Student: The target is a GNAT family acetyltransferase from Flavobacteriaceae.

Target sequence: MMVRLLETEHSKEAFEIIQAVVSQIRERNLDQWDELYPTQQIIINDISQQHAYGYFLDEKLVGYMALNEAYDVEYDEVPWKTTGKFLVVHRLSVHPNVQKVGVAKAMMQAVETIALENNYDCLRFDCFTKNDIANQFYQKLGFESPGNVFFRKGEFYCYEKQLR

Starting minibinder: QRRRISRAEFRRLAREYLARNVPDEYRYRESAFRAAMRLYERLRERYGDVLPESALRAAVRERERLGLLRGGPVQQFLRFLLQ

The predicted pose of the binder on its target:
Amino acid sequence: MMVRLLETEHSKEAFEIIQAVVSQIRERNLDQWDELYPTQQIIINDISQQHAYGYFLDEKLVGYMALNEAYDVEYDEVPWKTTGKFLVVHRLSVHPNVQKVGVAKAMMQAVETIALENNYDCLRFDCFTKNDIANQFYQKLGFESPGNVFFRKGEFYCYEKQLR
Amino acid sequence: QRRRISRAEFRRLAREYLARNVPDEYRYRESAFRAAMRLYERLRERYGDVLPESALRAAVRERERLGLLRGGPVQQFLRFLLQ
């Protein structure tokens, strides 16, 4: 599988993907990520906790995400329709220089496989409301939005999908 | 010596903080308040009716270690409270 659990030696490359994405979305006037989040320490923590997954293309790390059960407490007030044990997707990033259609889609398909193999029933996450490209992407993948949450940068759509 | 925070005090401070710092659109202020009180109740079940400040600090640190640093109203309230 092109999606693999990351190890400590990937920390620098993983954070470089994050930095490249921050620069790219800032050129699109999106400020959802900045120097306060996501930090290099967060990436190191994701990896050391075995929550971090990378997408490799010809042995080069080009995509990053964290998968775990952690969520901001504001999630408790979202009217989620999914039931059962849920897995949360965090910090999904694809290096801007990779122009291949479908890397993010392949990563999300891998999330569904990982979730099912580890006995999760559904997926949950959120996306900045102003990020039209990402929101359209998730909607095309069949995620539904049960409600919104508010963070420092503004409003985020919550997304969910029942897997089983 | 160690600072302790009652449910009544936590509730009052949460309402004051959220009124100043969270817009009232889409009931975010009310939702954040309810989320804060749910967190207090979960910690109360573990630590007792009057929470030590250290329990709140531990909860904040654990969430930060997990990358929950996007500045949600409840997290920001806890940081304010613990300053």
């Amino acid at each position: 599988m092109m999606v693999r659990l990351l190890e400590t030696e990937h920390s620098k490359e993983a954070f470089e993907i994050i930095q490249a994405v921050v620069s790219q979305i800032r050129e699109r006037n999106l400020d959802q990520w900045d120097e306060l989040y996501p930090t290099q320490q967060i990436i190191i923590n994701d990896i050391s906790q075995q929550h971090a997954y990378g997408y490799f293309l010809d042995e080069k790390l080009v995509g990053y995400m964290a998968l775990n059960e952690a969520y901001d407490v504001e999630y408790d007030e979202v009217p989620w329709k999914t039931t059962g044990k849920f897995l949360v997707v965090h910090r999904l990033s694809v290096h801007p220089n990779v122009q291949k259609v479908g890397v993010a889609k392949a990563m999300m398909q891998a999330v569904e496989t990982i979730a099912l193999e580890n006995n999760y029933d559904c997926l949950r996450f959120d996306c900045f409301t102003k990020n039209d490209i990402a929101n359209q992407f998730y909607q095309k993948l069949g995620f539904e939005s049960p409600g919104n949450v508010f963070f420092r940068k503004g409003e985020f759509y919550c997304y969910e999908k029942q897997l089983r | 010596q160690r600072r302790r925070i009652s449910r009544a005090e936590f509730r009052r401070l949460a309402r004051e903080y959220l009124a100043r710092n969270v817009p009232d659109e889409y009931r975010y202020r009310e939702s954040a308040f309810r989320a804060a009180m749910r967190l207090y109740e979960r910690l109360r079940e573990r630590y007792g009716d009057v929470l030590p400040e250290s329990a709140l600090r531990a909860a904040v640190r654990e969430r930060e270690r997990l990358g929950l640093l996007r500045g949600g109203p409840v997290q920001q309230f806890l940081r304010f409270l613990l300053q």

Tutor: All structures and binding changes here are computed, not measured.

Student: Binder Ala35 rests against target Val73, and binder Gly71 shares a backbone hydrogen bond with target Arg152. Does Ala35→Arg + Gly71→Asp improve complementarity?

Tutor: No, predicted binding worsens greatly. Arg35 adds a salt bridge to target Glu74 and Asp71 keeps the backbone bond, but binder Pro73 loses its contact with Glu74. Either position may need a small residue.

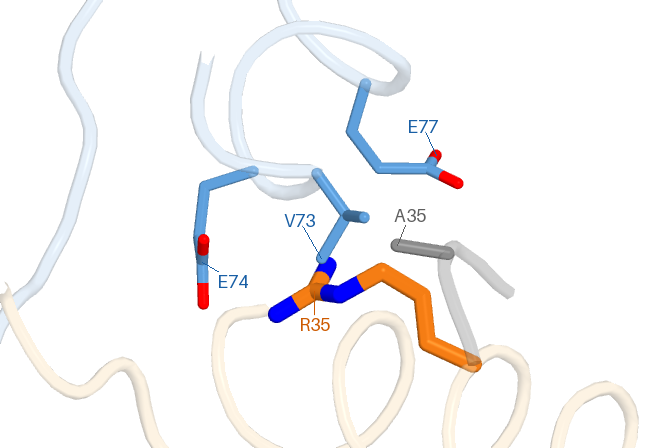
Ala35→Arg is shown with the old side chain gray, the new one orange, and target Val73, Glu74 and Glu77 blue. The close-ups each come from a single predicted structure, whose polar contacts are dashed; a bond that most other predictions lack is treated as absent in the text.

Student: Binder Tyr28 touches target residues 148 to 150 and Glu155. Binder Arg70 forms salt bridges with target Asp72 and Asp126 and contacts Tyr37, Phe151 and Arg152. Summarise the consequence of Tyr28→Met + Ala35→Gly + Arg70→His.

Tutor: Sharply reduced predicted binding. Of their target partners, Met28 keeps only Phe150, His70 keeps only Tyr37, and Gly35 hardly reaches Val73. Histidine, shorter and mostly neutral, probably cannot replace arginine between two acids.

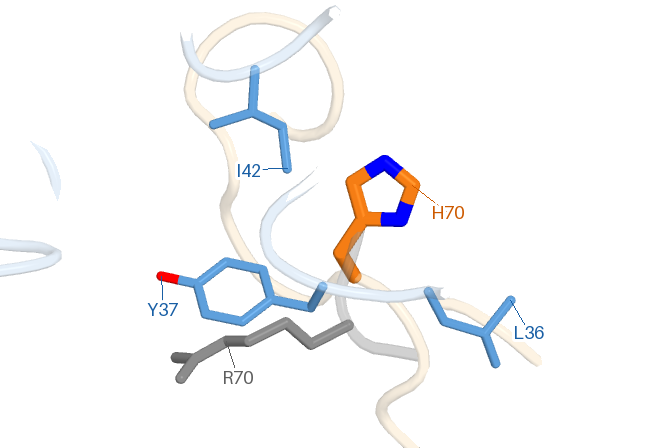
Arg70→His is shown near target Leu36, Tyr37 and Ile42, with the old binder laid onto the new pose.

Student: Binder Arg65 hydrogen-bonds through its backbone to target Asn45 and Gln49, while binder Leu68 lies against target Ala70 and Tyr71. Does Arg65→Gln + Leu68→Val match, exceed or fall short of the running best?

Tutor: Its predicted binding falls short. Val68 keeps both partners, but Gln65 loses target Asn45, and binder Arg70 loses its backbone bond to target Arg152. The shorter, branched valine may seat the loop differently.

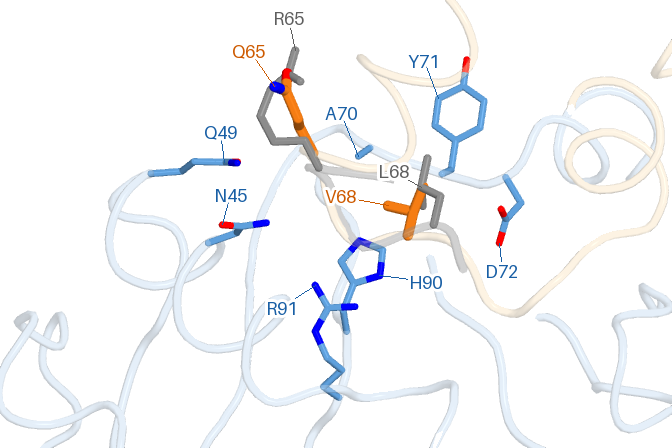
Arg65→Gln + Leu68→Val is shown with target Asn45, Gln49, Ala70 and Tyr71.

Student: Those contacts of binder Ala35, Arg65 and Arg70 remain in the running best. Would binding suffer with Ala35→Val + Arg65→His + Arg70→His?

Tutor: Yes, it is predicted to suffer badly. Val35 reaches target Glu74 and Glu77 as well as Val73, and His65 engages target Asn45, but His70 again lacks both salt bridges. That loss probably outweighs the added packing.

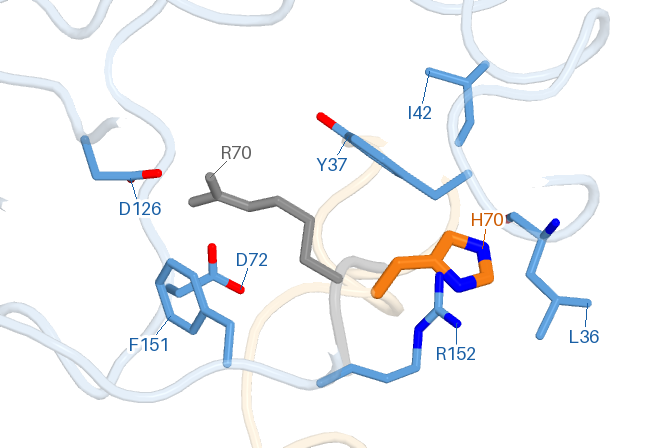
Arg70→His is shown with target Tyr37, Asp72, Asp126, Phe151 and Arg152.

Student: Binder Arg38 forms a salt bridge with target Glu77. What's Arg38→Tyr + Arg65→Ile + Gly71→Val likely to do to binding?

Tutor: It is expected to diminish it severely. No reliable pose emerges, so contacts cannot explain why. Removing two positive charges near an acidic surface could contribute, as could stiffening the loop.

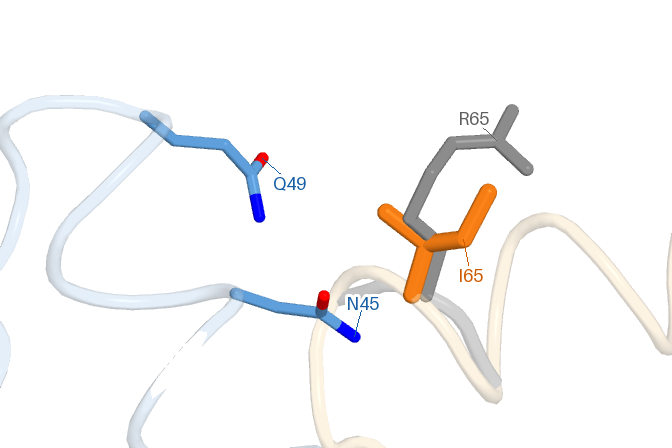
Arg65→Ile is shown with target Asn45 and Gln49.

Student: The backbone of binder Gly67 bonds to target Arg91, and binder Arg70 still holds the two target aspartates. Would you expect Gly67→Tyr + Arg70→Ile to destabilise the complex?

Tutor: Yes, the prediction is strong destabilisation, so the starting design remains the running best. The binder's placement is too uncertain to read contacts, though isoleucine cannot form arginine's salt bridges.

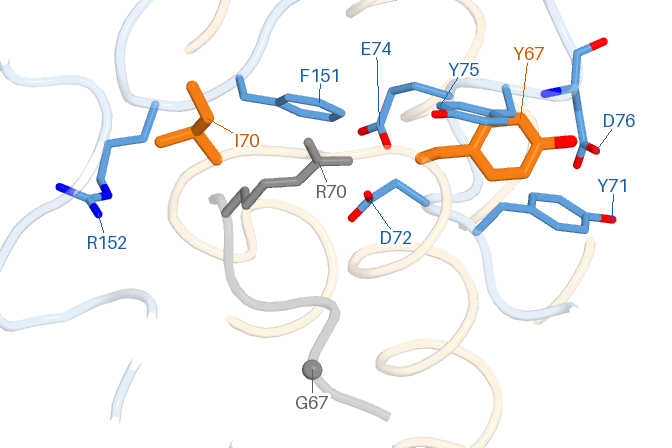
Gly67→Tyr + Arg70→Ile is laid onto the earlier design's pose, near target Tyr71, Asp72, Phe151 and Arg152.

Student: Binder Glu25 sits near the similarly charged target Glu155, and binder Arg63 bonds to the backbone of target Tyr71. Does Glu25→Arg + Arg63→Leu improve complementarity?

Tutor: Yes, predicted binding improves, and this becomes the running best. Neither new residue makes a lasting target contact. Relief of charge repulsion is a plausible reason, but the two mutations' effects cannot be separated.

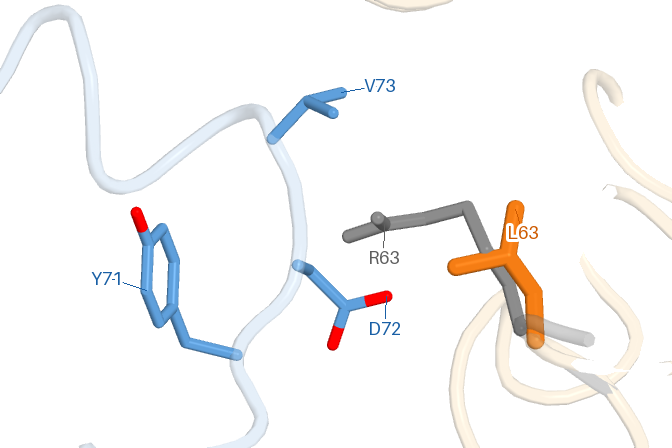
Arg63→Leu is shown with target Tyr71, Asp72 and Val73.

Student: In this design, neither Tyr28 in the binder's second helix nor Gln76 in its fourth touches the target consistently. Summarise the consequence of Tyr28→Asn + Gln76→Tyr.

Tutor: Reduced predicted binding. Asn28 only grazes target Phe150, Phe151 and Arg152, Tyr76 skims target Leu36, and binder Gly67 loses its bond to target Arg91. A small polar residue at 28 may suit that aromatic patch poorly.

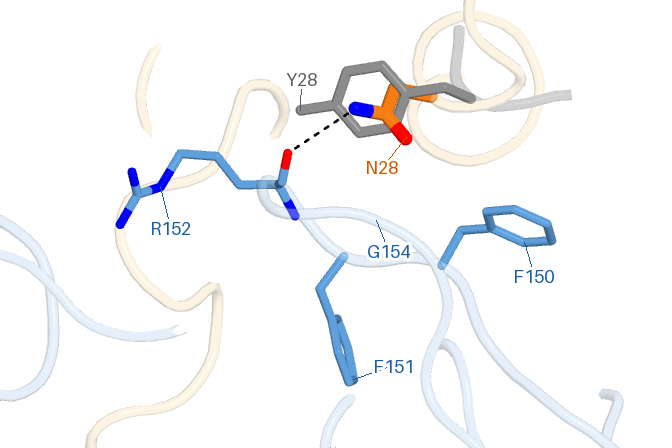
Tyr28→Asn is shown with target Phe150, Phe151 and Arg152.

Student: Binder Arg42 forms a salt bridge with target Asp76. In the binder's loops, Val50 has no regular contact and Gly72 just brushes target Arg152. How does Arg42→Gln + Val50→Asp + Gly72→Asp compare with the running best?

Tutor: It falls far short in predicted binding. Gln42 loses the bridge, Asp50 finds no partner, and the binder's new Asp72 touches target Arg152 but lies near target Glu74. Repulsion there may contribute.

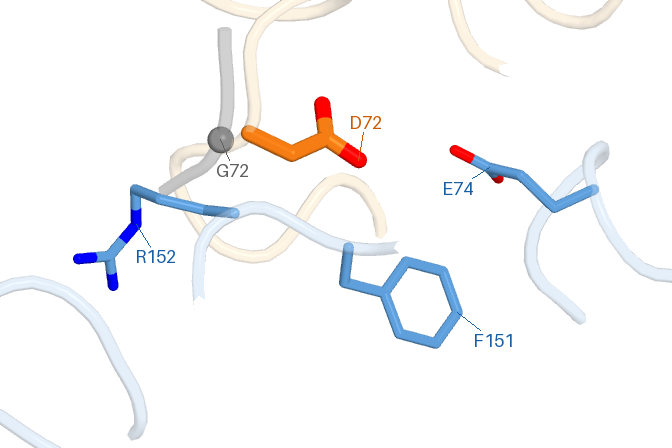
Gly72→Asp is shown with target Glu74, Phe151 and Arg152.

Student: Binder Tyr26 and Leu69 now lack stable target contacts, while Arg42 keeps its bridge. Would binding suffer with Tyr26→Glu + Arg42→Gln + Leu69→Gly?

Tutor: No, it is actually predicted to improve, and all three carry forward. Glu26 has no steady partner and Gln42 gives up the bridge, but the backbones of binder Gly69, Glu64 and Arg70 gain hydrogen bonds to target Asp72, Asn45 and Arg152, respectively. Glycine's flexibility may let the loop settle closer.

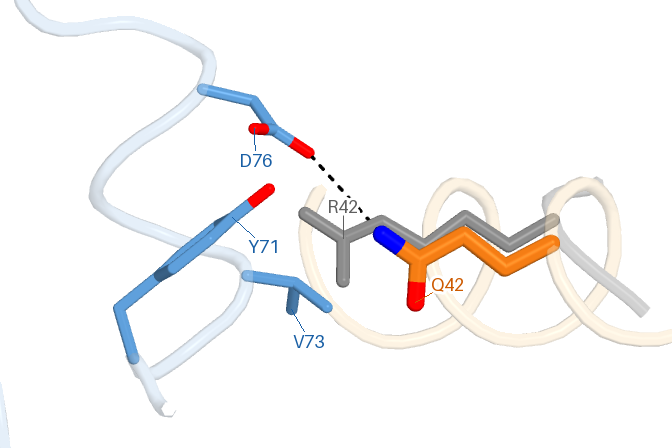
Arg42→Gln is shown with target Tyr71, Val73 and Asp76.

Student: Binder Arg34 pairs with target Glu77, Leu68 now covers target Ala70, Tyr71 and Asp72, and Gly71 bonds to target Arg152. Would you expect Arg34→Leu + Leu68→His + Gly71→Pro to destabilise the complex?

Tutor: Yes, the modelled complex is much less stable, and the binder shifts. Leu34 touches Glu77 without a salt bridge, His68 makes only glancing contacts, and Pro71 still contacts Arg152. Lost charge pairing and looser loop packing probably both matter.

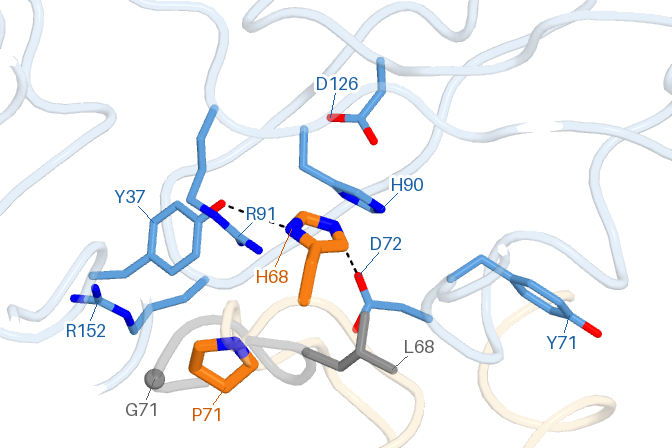
Leu68→His + Gly71→Pro is shown with target Tyr71, Asp72, Arg91 and Arg152.

Student: Pro73 and Phe80, in the binder's fourth helix, have no persistent target contact at this point. Does Pro73→Ile + Phe80→Ala improve the fit?

Tutor: Predicted binding does improve, making this the running best. Neither new residue engages the target steadily, and binder Tyr28 loses a hydrogen bond to target Arg152, so the contacts do not explain the gain.

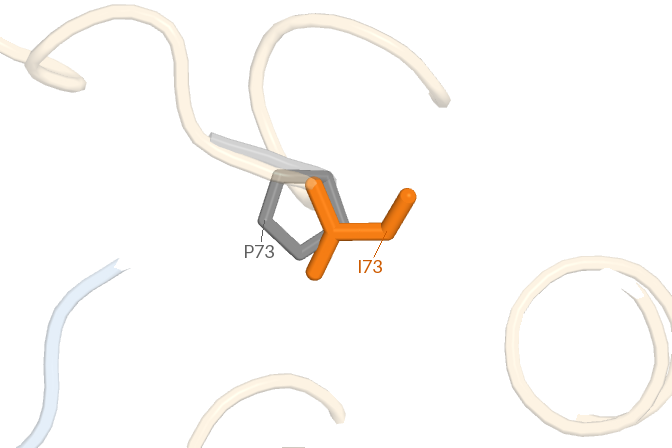
Pro73→Ile is shown with no target residue close enough to draw.

Student: Binder Arg27 now lies on target Phe150 and pairs with target Glu155. Binder Arg38 bridges to target Glu77, and Leu68 keeps its three partners. Summarise the consequence of Arg27→Met + Arg38→His + Leu68→Ile.

Tutor: Weaker computed binding. Met27 keeps Phe150 and His38 hydrogen-bonds to Glu77, but both salt bridges disappear, and Ile68 loses target Asp72. Neutral contacts seem a poor substitute for charge pairing here.

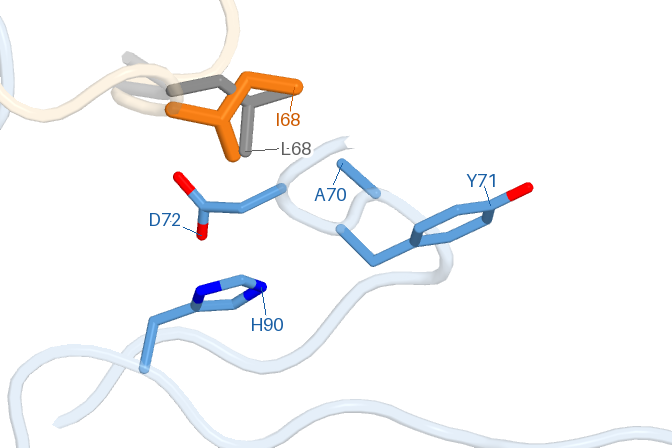
Leu68→Ile is shown with target Ala70, Tyr71, Asp72 and His90.

Student: Binder Arg25 bonds to the backbone of target Arg152, Arg27 is as before, and binder Leu66 touches target Ala70 and bonds to target Arg91. Does Arg25→Pro + Arg27→Leu + Leu66→Gln match, exceed or fall short of the running best?

Tutor: It is predicted to fall far short. The binder moves, Pro25 and Leu27 have no lasting contacts, and Gln66 keeps only Ala70. Binder Tyr28 also leaves target Phe151 and Arg152, suggesting the arginines help position that end of the helix.

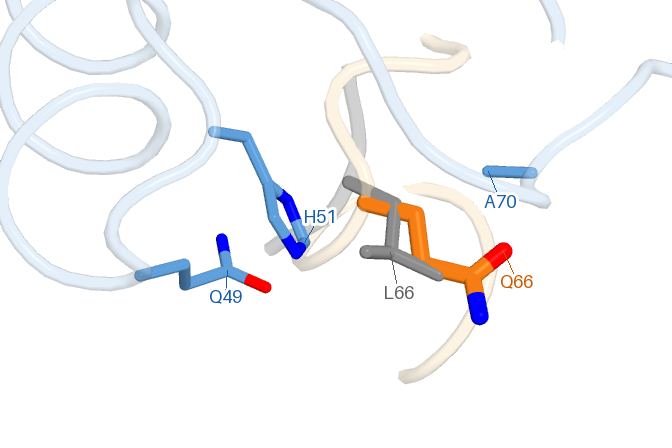
Leu66→Gln is shown with target Gln49, His51 and Ala70.

Student: Binder Ala35 now rests on target Glu74, and Arg27 still holds target Phe150 and Glu155. What's Arg27→Trp + Ala35→Leu likely to do?

Tutor: The prediction is greatly diminished binding. Trp27 merely grazes target Asn148. Leu35 touches target Val73, Glu74 and Glu77, but binder Arg25, Tyr28 and Arg34 each lose a contact. The missing salt bridge and added bulk may both unsettle the helix.

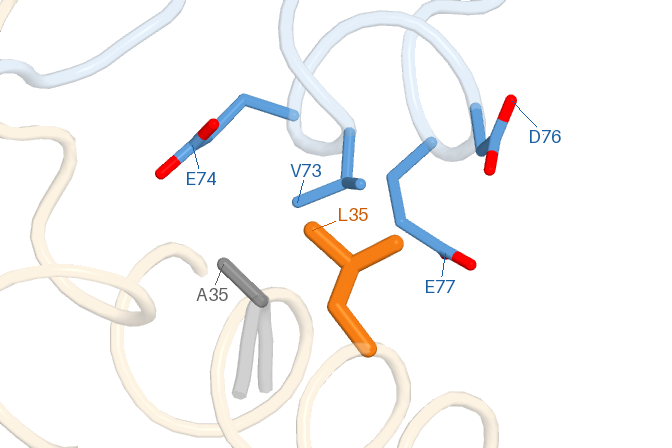
Ala35→Leu is shown with target Val73, Glu74, Asp76 and Glu77.

Student: Which design is best overall?

Tutor: The one carrying Glu25→Arg + Tyr26→Glu + Arg42→Gln + Arg63→Leu + Leu69→Gly + Pro73→Ile + Phe80→Ala. It is predicted to bind far better than the start, with a confidently modelled interface.

Final sequence: QRRRISRAEFRRLAREYLARNVPDRERYRESAFRAAMRLYEQLRERYGDVLPESALRAAVRELERLGLGRGGIVQQFLRALLQ

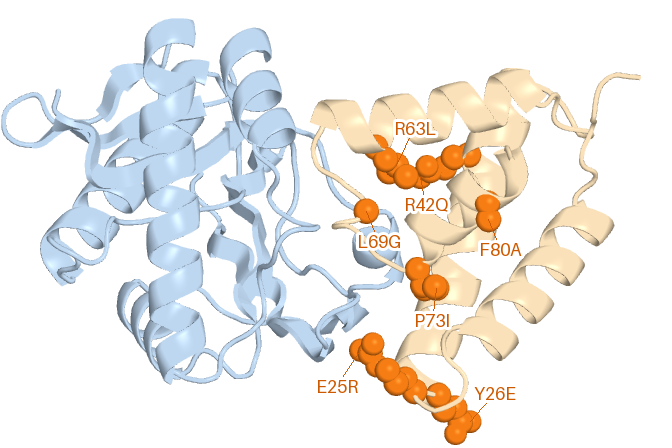
The final complex is shown with the target pale blue, the binder pale orange, and side chains that differ from the start as orange spheres.

Student: What does this target want from a binder?

Tutor: Every variant combines mutations, so individual preferences are inferences. The predictions favor a binder loop with Arg70 reaching target Asp72 and Asp126, and Leu68 lying against target Ala70, Tyr71 and Asp72. Binder glycines at 67, 69 and 71 supply backbone bonds to target Arg91, Asp72 and Arg152, while binder Arg65 and Leu66 meet target Gln49 and Ala70.

They also favor positive charge along the binder's second helix: Arg27 for target Glu155, and Arg34 and Arg38 for target Glu77. An aromatic binder residue at 28 suits target Phe150 and Phe151, and alanine is the safest choice at 35. The salt bridge from binder position 42 appears dispensable.

The predictions argue against acids at binder positions 25 and 72, which face target glutamates, against replacing binder Gly71, and against trading the anchoring arginines for neutral side chains.